User: The target is Phage associated protein.

Target sequence: METTYIVQAFDRQTVKGQSRLIPAAAMQFNRESDALRRVDRMAEQHAGVVAVAQEFDGDSGEMGKTTLLAQHGDVPEELLENF

Starting antibody Fv: VH: QVQLVQSGAEVKKPGASVKVSCKAFGYTFTSHRIHWVRQAPGQGLEWVGWIKPDDGSTKYAQKFQGRVTMTRDTSISTAYMELSRLRSDDTAVYYCARFKDHFFPRARAVWGQGTMVTVSS VL: DIQMTQSPSSVSASVGDRVTIACRASQDILNYLNWYQQRPGKAPQLLIYAADKLQSGVPSRFSGSGSGTDFTLTINSLQPEDFATYYCQQGFSASWTFGGGTKLEIK

Structure prediction before any mutation:
Amino acid sequence: METTYIVQAFDRQTVKGQSRLIPAAAMQFNRESDALRRVDRMAEQHAGVVAVAQEFDGDSGEMGKTTLLAQHGDVPEELLENF
Amino acid sequence: QVQLVQSGAEVKKPGASVKVSCKAFGYTFTSHRIHWVRQAPGQGLEWVGWIKPDDGSTKYAQKFQGRVTMTRDTSISTAYMELSRLRSDDTAVYYCARFKDHFFPRARAVWGQGTMVTVSS
Amino acid sequence: DIQMTQSPSSVSASVGDRVTIACRASQDILNYLNWYQQRPGKAPQLLIYAADKLQSGVPSRFSGSGSGTDFTLTINSLQPEDFATYYCQQGFSASWTFGGGTKLEIK
Repeated sequence: METTYIVQAFDRQTVKGQSRLIPAAAMQFNRESDALRRVDRMAEQHAGVVAVAQEFDGDSGEMGKTTLLAQHGDVPEELLENF
Repeated sequence: QVQLVQSGAEVKKPGASVKVSCKAFGYTFTSHRIHWVRQAPGQGLEWVGWIKPDDGSTKYAQKFQGRVTMTRDTSISTAYMELSRLRSDDTAVYYCARFKDHFFPRARAVWGQGTMVTVSS
Repeated sequence: DIQMTQSPSSVSASVGDRVTIACRASQDILNYLNWYQQRPGKAPQLLIYAADKLQSGVPSRFSGSGSGTDFTLTINSLQPEDFATYYCQQGFSASWTFGGGTKLEIK
């Protein structure tokens, strides 16, 4: 199993007069420290940001365990509990 | 190849219990929740609940609270669903499934082949 | 619980037609909406995940759109093998819910 580090941003969009949160930019990193630094920068530009460590099988590409590393701003709790 | 293989069909009388198994192949069994979904003949899909194989924690749809128990045996990568006090309207195909779709998923939905449980007097 | 309302419950169409199927969630589920195809006697198969992402191996005539609460599955240029029942499913919560299904019948 290999590990990659993913930072997912969320933005607010108004749809039919309602404020909605939508997934936006996602970035992938080889090192945890790079992902955490990116969280700080992206938190200034987006409504919410989350960083995770994602295990995967390098041979098959099958996804493994997901571990929460950090979150800022508007990230739905239901989504985080789905890991 | 990722695969979920379920136990064979069951015929039960009302009031009995049934235990369906779901064996995982081709991935780390403890890395994904196992969901159970049923489908009565001619009807839609109905979520029953999930189990986290790593710690054995569960959540059940309210409709099944008190009648369903989900367990697992990590040594053989197998999840179980037991439904008690069976009624005729529990007649359905019972599926196990796993899915991850967050961030950069390569993992896809994987469904077992289904287990027909028939409850008749 | 997040209720998923799917419409229509059935549709009859001809080969080559464009078919759209709607799904509405009772609350904001972002883009965590999946579409499944189920052929008679078979387990459901994933078509679309994250509202608009095509699963590997699925023909490009299938597409998904929407976010928040309103979602659409579109089949362009309907083929005979598309006869099946289609389900939306929210994956936002770990407590899954499915739409009631849409049976697609080929004329």

Reply: Every structure and binding effect discussed here is a computational prediction, not a measurement.

User: With each chain numbered sequentially, H: and L: marking the heavy and light chains and target residues unprefixed, what does H:F103K do?

Reply: It gives a predicted loss, so the start remains the working design. In CDR-H3, H:F103 sits against I6, Q8, V50, V52 and F83. The lysine design cannot be placed reliably, but a charge probably suits this largely hydrophobic patch poorly.

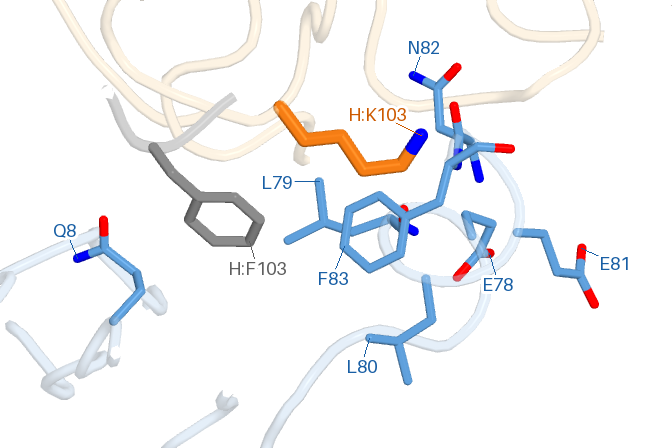
H:F103K laid onto the earlier pose near Q8 and F83, with the old side chain gray, the new one orange and target residues blue. Throughout, dashed lines are the polar contacts of just the one model drawn; the discussion ignores those that don't recur across predictions.

User: What about H:F104W+L:W96R?

Reply: The pair brings a predicted gain and becomes the working design. H:F104 touches I6 and Q28, whereas the larger tryptophan reaches T4, I6, Q54 and M63. Neither residue at L:96, in CDR-L3, holds a steady target contact here. Broader packing may explain the gain, though the two edits are not separated.

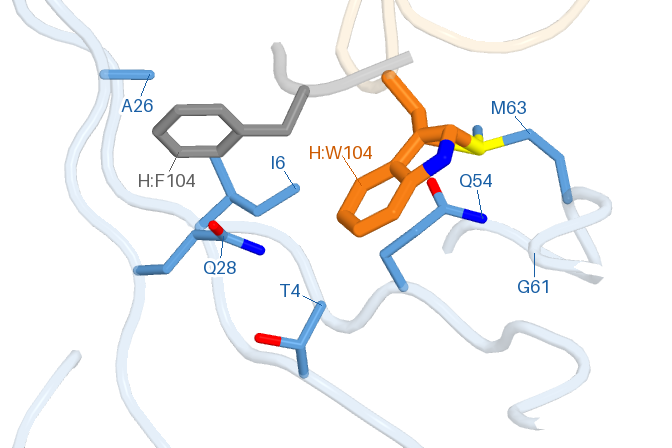
H:F104W with T4, I6, Q28, Q54 and M63.

User: How does L:Q27A+L:N31F fare?

Reply: It shows a large predicted loss and is dropped. In CDR-L1, L:Q27 only grazes E78, and L:N31 rests against P23. The new design's placement is uncertain, so the contacts cannot show which edit is responsible.

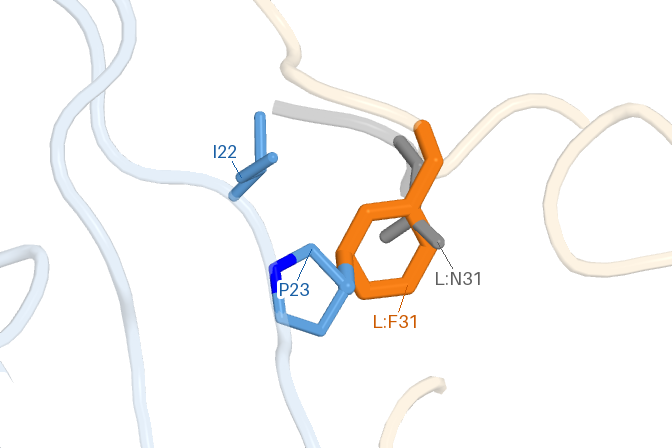
L:N31F beside I22 and P23.

User: And H:R33K+L:F92Q?

Reply: The predicted loss is large, and neither edit stays. H:R33 in CDR-H1 hydrogen-bonds to the N82 backbone, while L:F92 lies against P76, E78 and L79. No dependable pose emerges afterward. Giving up arginine's branched donor group, the nonpolar ring, or both could be the cause.

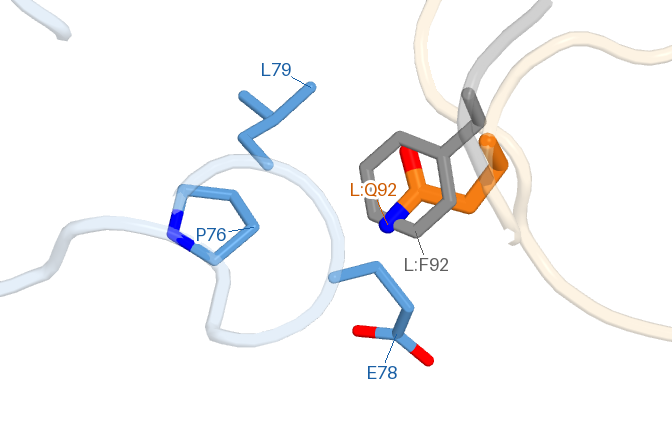
L:F92Q laid onto the earlier pose, with P76, E78 and L79.

User: What happens with L:Y32N?

Reply: A predicted loss leaves the working design as it is. The tyrosine covers P23 and L79, but asparagine makes no lasting contact, probably being too short and polar for that surface. A salt bridge between H:R108 and E62 also disappears.

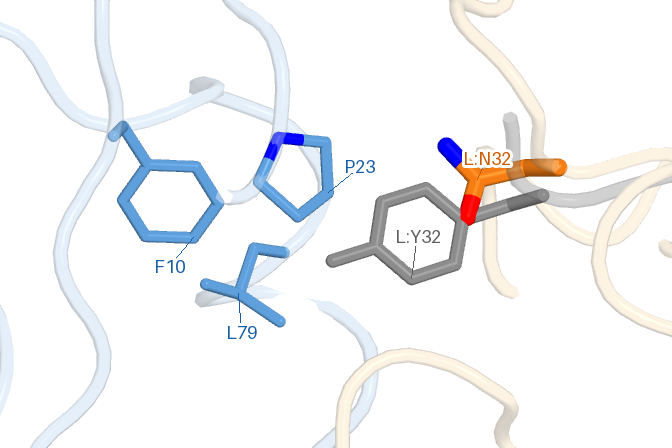
L:Y32N with F10, P23 and L79.

User: What does H:S31D do?

Reply: It produces a large predicted gain and is carried forward. The CDR-H1 serine touches G64. Aspartate keeps that contact, leans against K65 and hydrogen-bonds to its backbone, while H:D101 gains a bond to T66. These additions appear to outweigh the like charge of nearby E55.

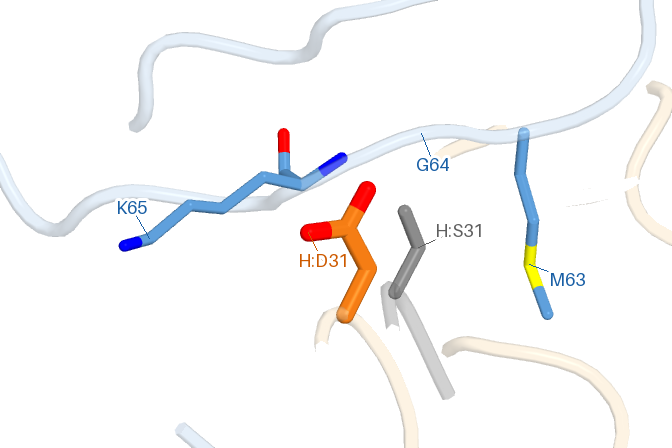
H:S31D beside M63, G64 and K65.

User: How about L:A94N?

Reply: This is a predicted gain, and it joins the working design. Alanine only brushes N82, whereas asparagine settles against it and hydrogen-bonds to the E81 backbone. Bonds also form from L:R96 to N82 and from H:R33 to the F83 backbone, suggesting a fuller polar network around the target's C-terminal end.

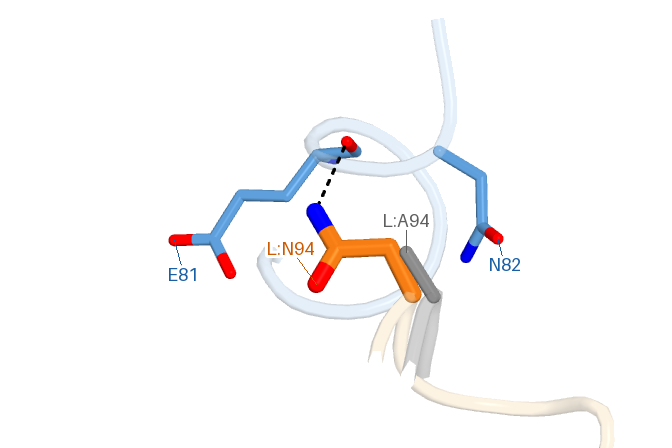
L:A94N with E81 and N82.

User: What comes of H:K52I+L:F92W?

Reply: A large predicted loss rules the pair out. H:K52 in CDR-H2 donates a hydrogen bond to the F83 backbone, which an isoleucine side chain cannot do. L:F92 meets P76 and E78, where tryptophan might be crowded. Without a reliable pose, both explanations are tentative.

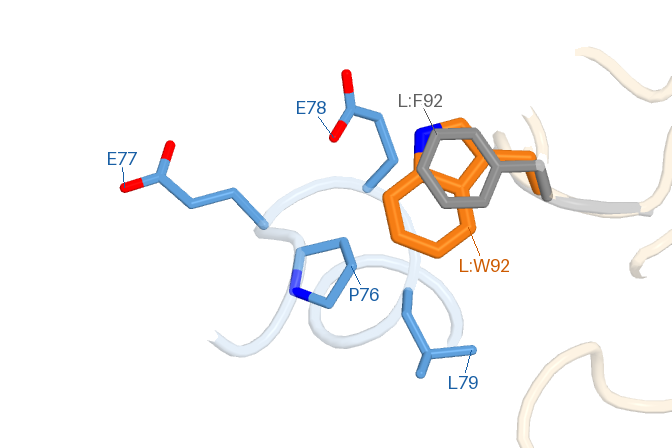
L:F92W laid onto the earlier pose, near P76, E78 and L79.

User: And H:R106F?

Reply: The result is a predicted loss, so arginine stays. From CDR-H3 it hydrogen-bonds to the S60 backbone and touches G61. Phenylalanine contacts I6 and M63 instead, and H:D101 loses M63 and T66. The new packing apparently fails to repay those losses.

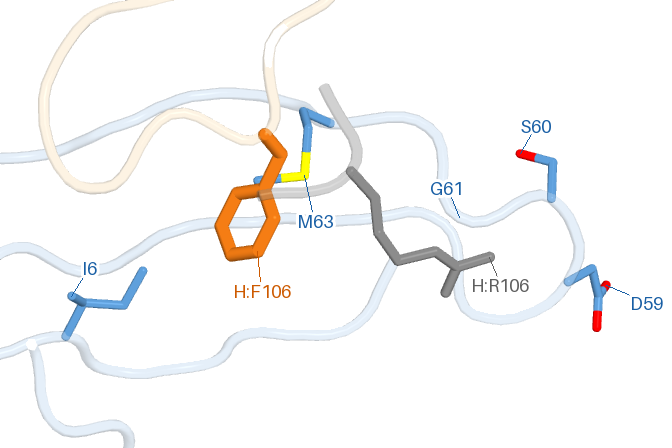
H:R106F with I6, S60, G61 and M63.

User: How does H:K100Q+L:N31I compare?

Reply: It comes out as a predicted loss and is set aside. H:K100 has no steady contact in the working design, while glutamine reaches M63. Both residues at L:31 touch P23. However, H:R98 and H:D101 lose M63, so disturbed neighbors may matter, though neither edit can be singled out.

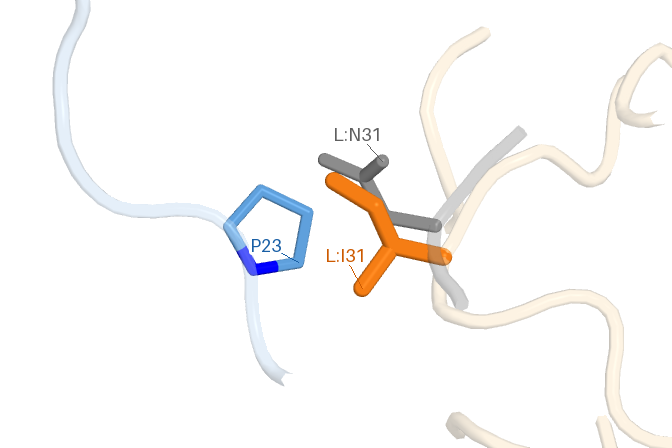
L:N31I beside P23.

User: What about L:Y32H?

Reply: It causes a large predicted loss, and tyrosine is retained. Histidine keeps L79 but gives up P23, and the bond from H:K52 to F83 goes too. Spanning both P23 and L79 seems valuable, but the contacts do not explain why histidine costs more than asparagine.

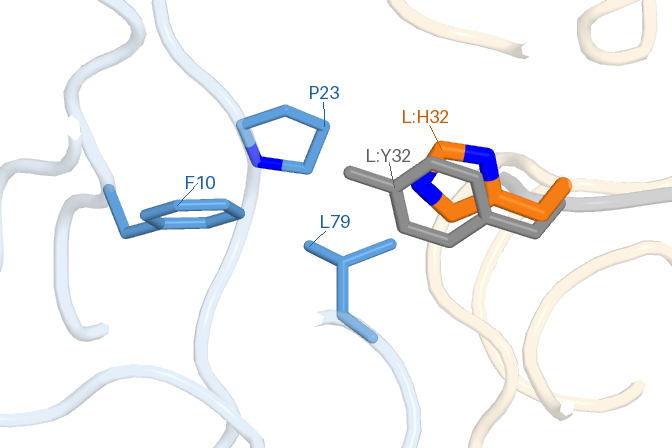
L:Y32H with F10, P23 and L79.

User: What happens with H:W104I?

Reply: A predicted loss keeps tryptophan in place. In the working design it touches T4, Q54, F56 and M63 and hydrogen-bonds to the G61 backbone. Isoleucine retains only Q54 and M63, suggesting that hydrophobicity cannot replace the ring's reach and donor group.

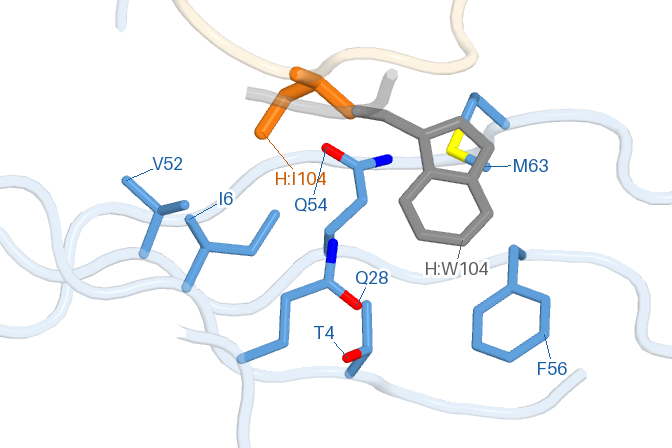
H:W104I with T4, Q54, F56 and M63.

User: And L:F92L?

Reply: Predicted binding is essentially unchanged, and the working design keeps phenylalanine. Leucine trades P76 for L79 while preserving the E78 contact and the bond from its own backbone to N82. An aromatic ring therefore seems optional here.

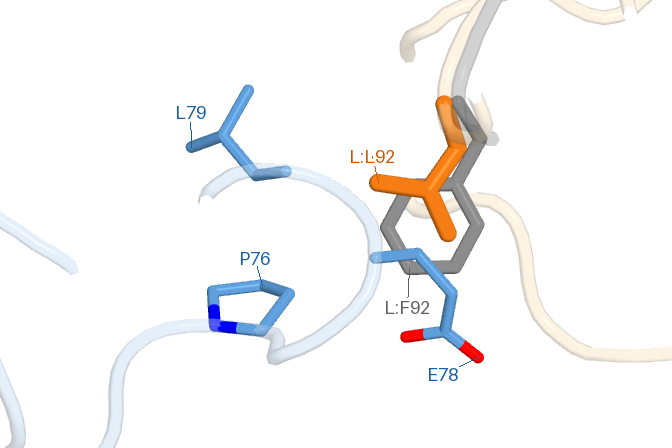
L:F92L with P76, E78 and L79.

User: What does H:R98K+L:R96Y do?

Reply: The pair gives a large predicted loss and is discarded. H:R98 forms a salt bridge with E62 and touches M63, while L:R96 hydrogen-bonds to N82. The new pose is too uncertain to interpret, and this design alone cannot apportion the loss.

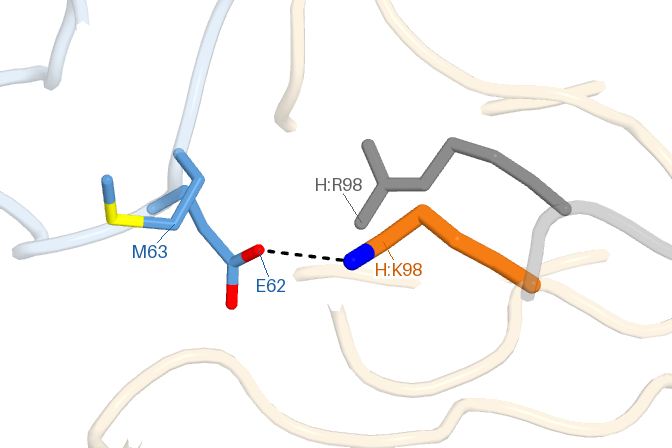
H:R98K from the paired design, with E62 and M63.

User: What about H:R98K by itself?

Reply: Alone it also brings a large predicted loss, so arginine remains. Lysine keeps the E62 salt bridge but loses M63, and the bonds from H:D101 to T66 and H:R106 to S60 vanish. Charge seems insufficient, and arginine's longer, flat-ended side chain may help organize the loop.

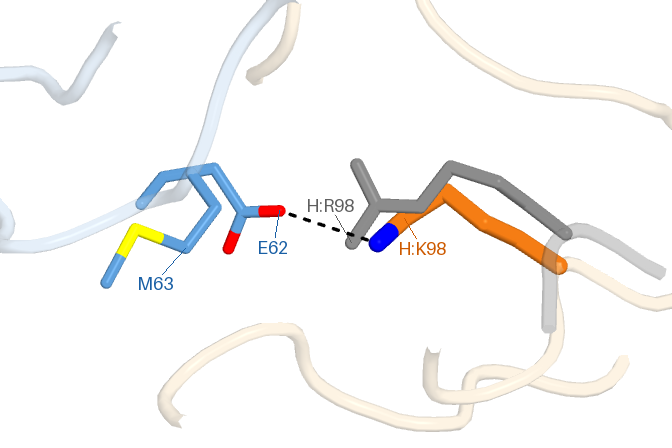
H:R98K alone, with E62 and M63.

User: How does H:R33F+L:Y32V fare?

Reply: It registers a predicted loss and is not adopted. Phenylalanine touches N82 and F83 but lacks arginine's bonds to the backbone of E81, N82 and F83. Valine only skims L79, where tyrosine covers both P23 and L79. The pose also shifts, further blurring each edit's share.

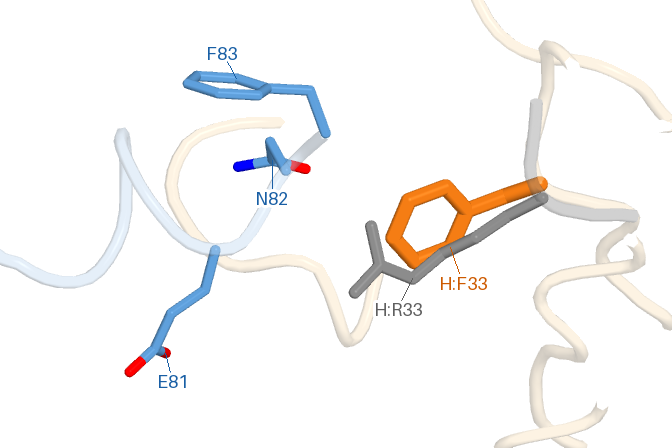
H:R33F with E81, N82 and F83.

User: And H:W104H?

Reply: There is a large predicted loss, and the working design stands. Histidine holds Q54 and M63 but loses T4, F56 and the G61 bond. Isoleucine keeps the same partners, so these contacts do not explain the steeper loss, though histidine's polarity may contribute.

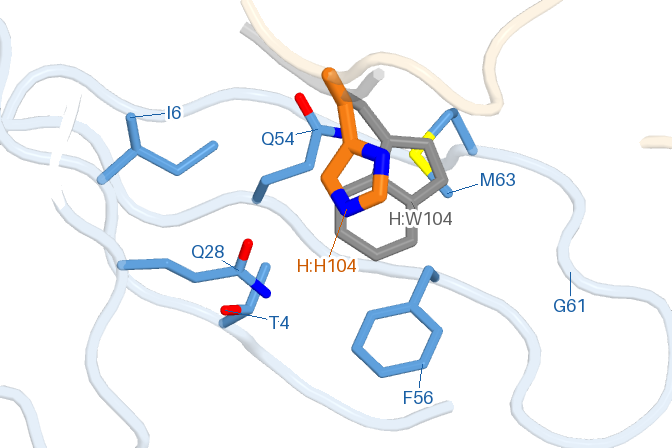
H:W104H with T4, Q54, F56, G61 and M63.

User: Which design is best overall?

Reply: H:S31D+H:F104W+L:A94N+L:W96R, which shows a large predicted gain over the start and has a confidently modelled interface.

Its sequence: VH: QVQLVQSGAEVKKPGASVKVSCKAFGYTFTDHRIHWVRQAPGQGLEWVGWIKPDDGSTKYAQKFQGRVTMTRDTSISTAYMELSRLRSDDTAVYYCARFKDHFWPRARAVWGQGTMVTVSS VL: DIQMTQSPSSVSASVGDRVTIACRASQDILNYLNWYQQRPGKAPQLLIYAADKLQSGVPSRFSGSGSGTDFTLTINSLQPEDFATYYCQQGFSNSRTFGGGTKLEIK

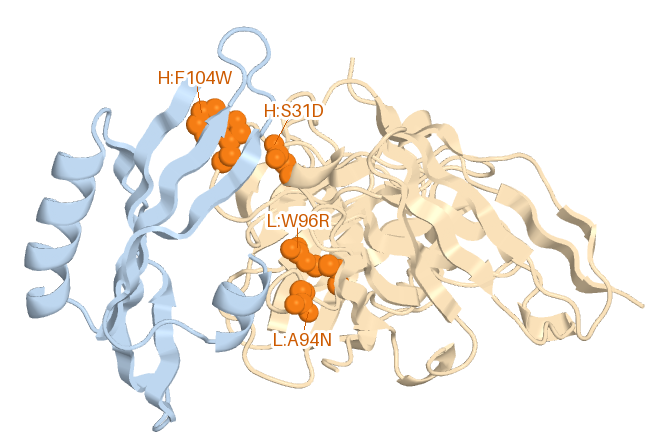
The whole final complex, with the target pale blue, the binder pale orange and side chains that differ from the start as orange spheres.

User: What does this target want from a binder?

Reply: The predictions favor large hydrophobic side chains in CDR-H3, with H:F103 against I6, V50, V52 and F83, and H:W104 across T4, Q54, F56 and M63. On the light chain, they favor L:Y32 spanning P23 and L79, and phenylalanine or leucine at L:92.

Around that packing, they favor polar side chains, many of which reach the target's backbone. H:D31 bonds to K65 and H:R106 to S60, while H:R98 pairs with the charge of E62. H:R33, H:K52, L:N94 and L:R96 hold the stretch from E81 to F83, although only L:N94 among them is assessed alone.

The predictions argue against lysine at H:103 or H:98, smaller side chains at H:104 or L:32, and exchanging the hydrogen bond at H:106 for aromatic packing.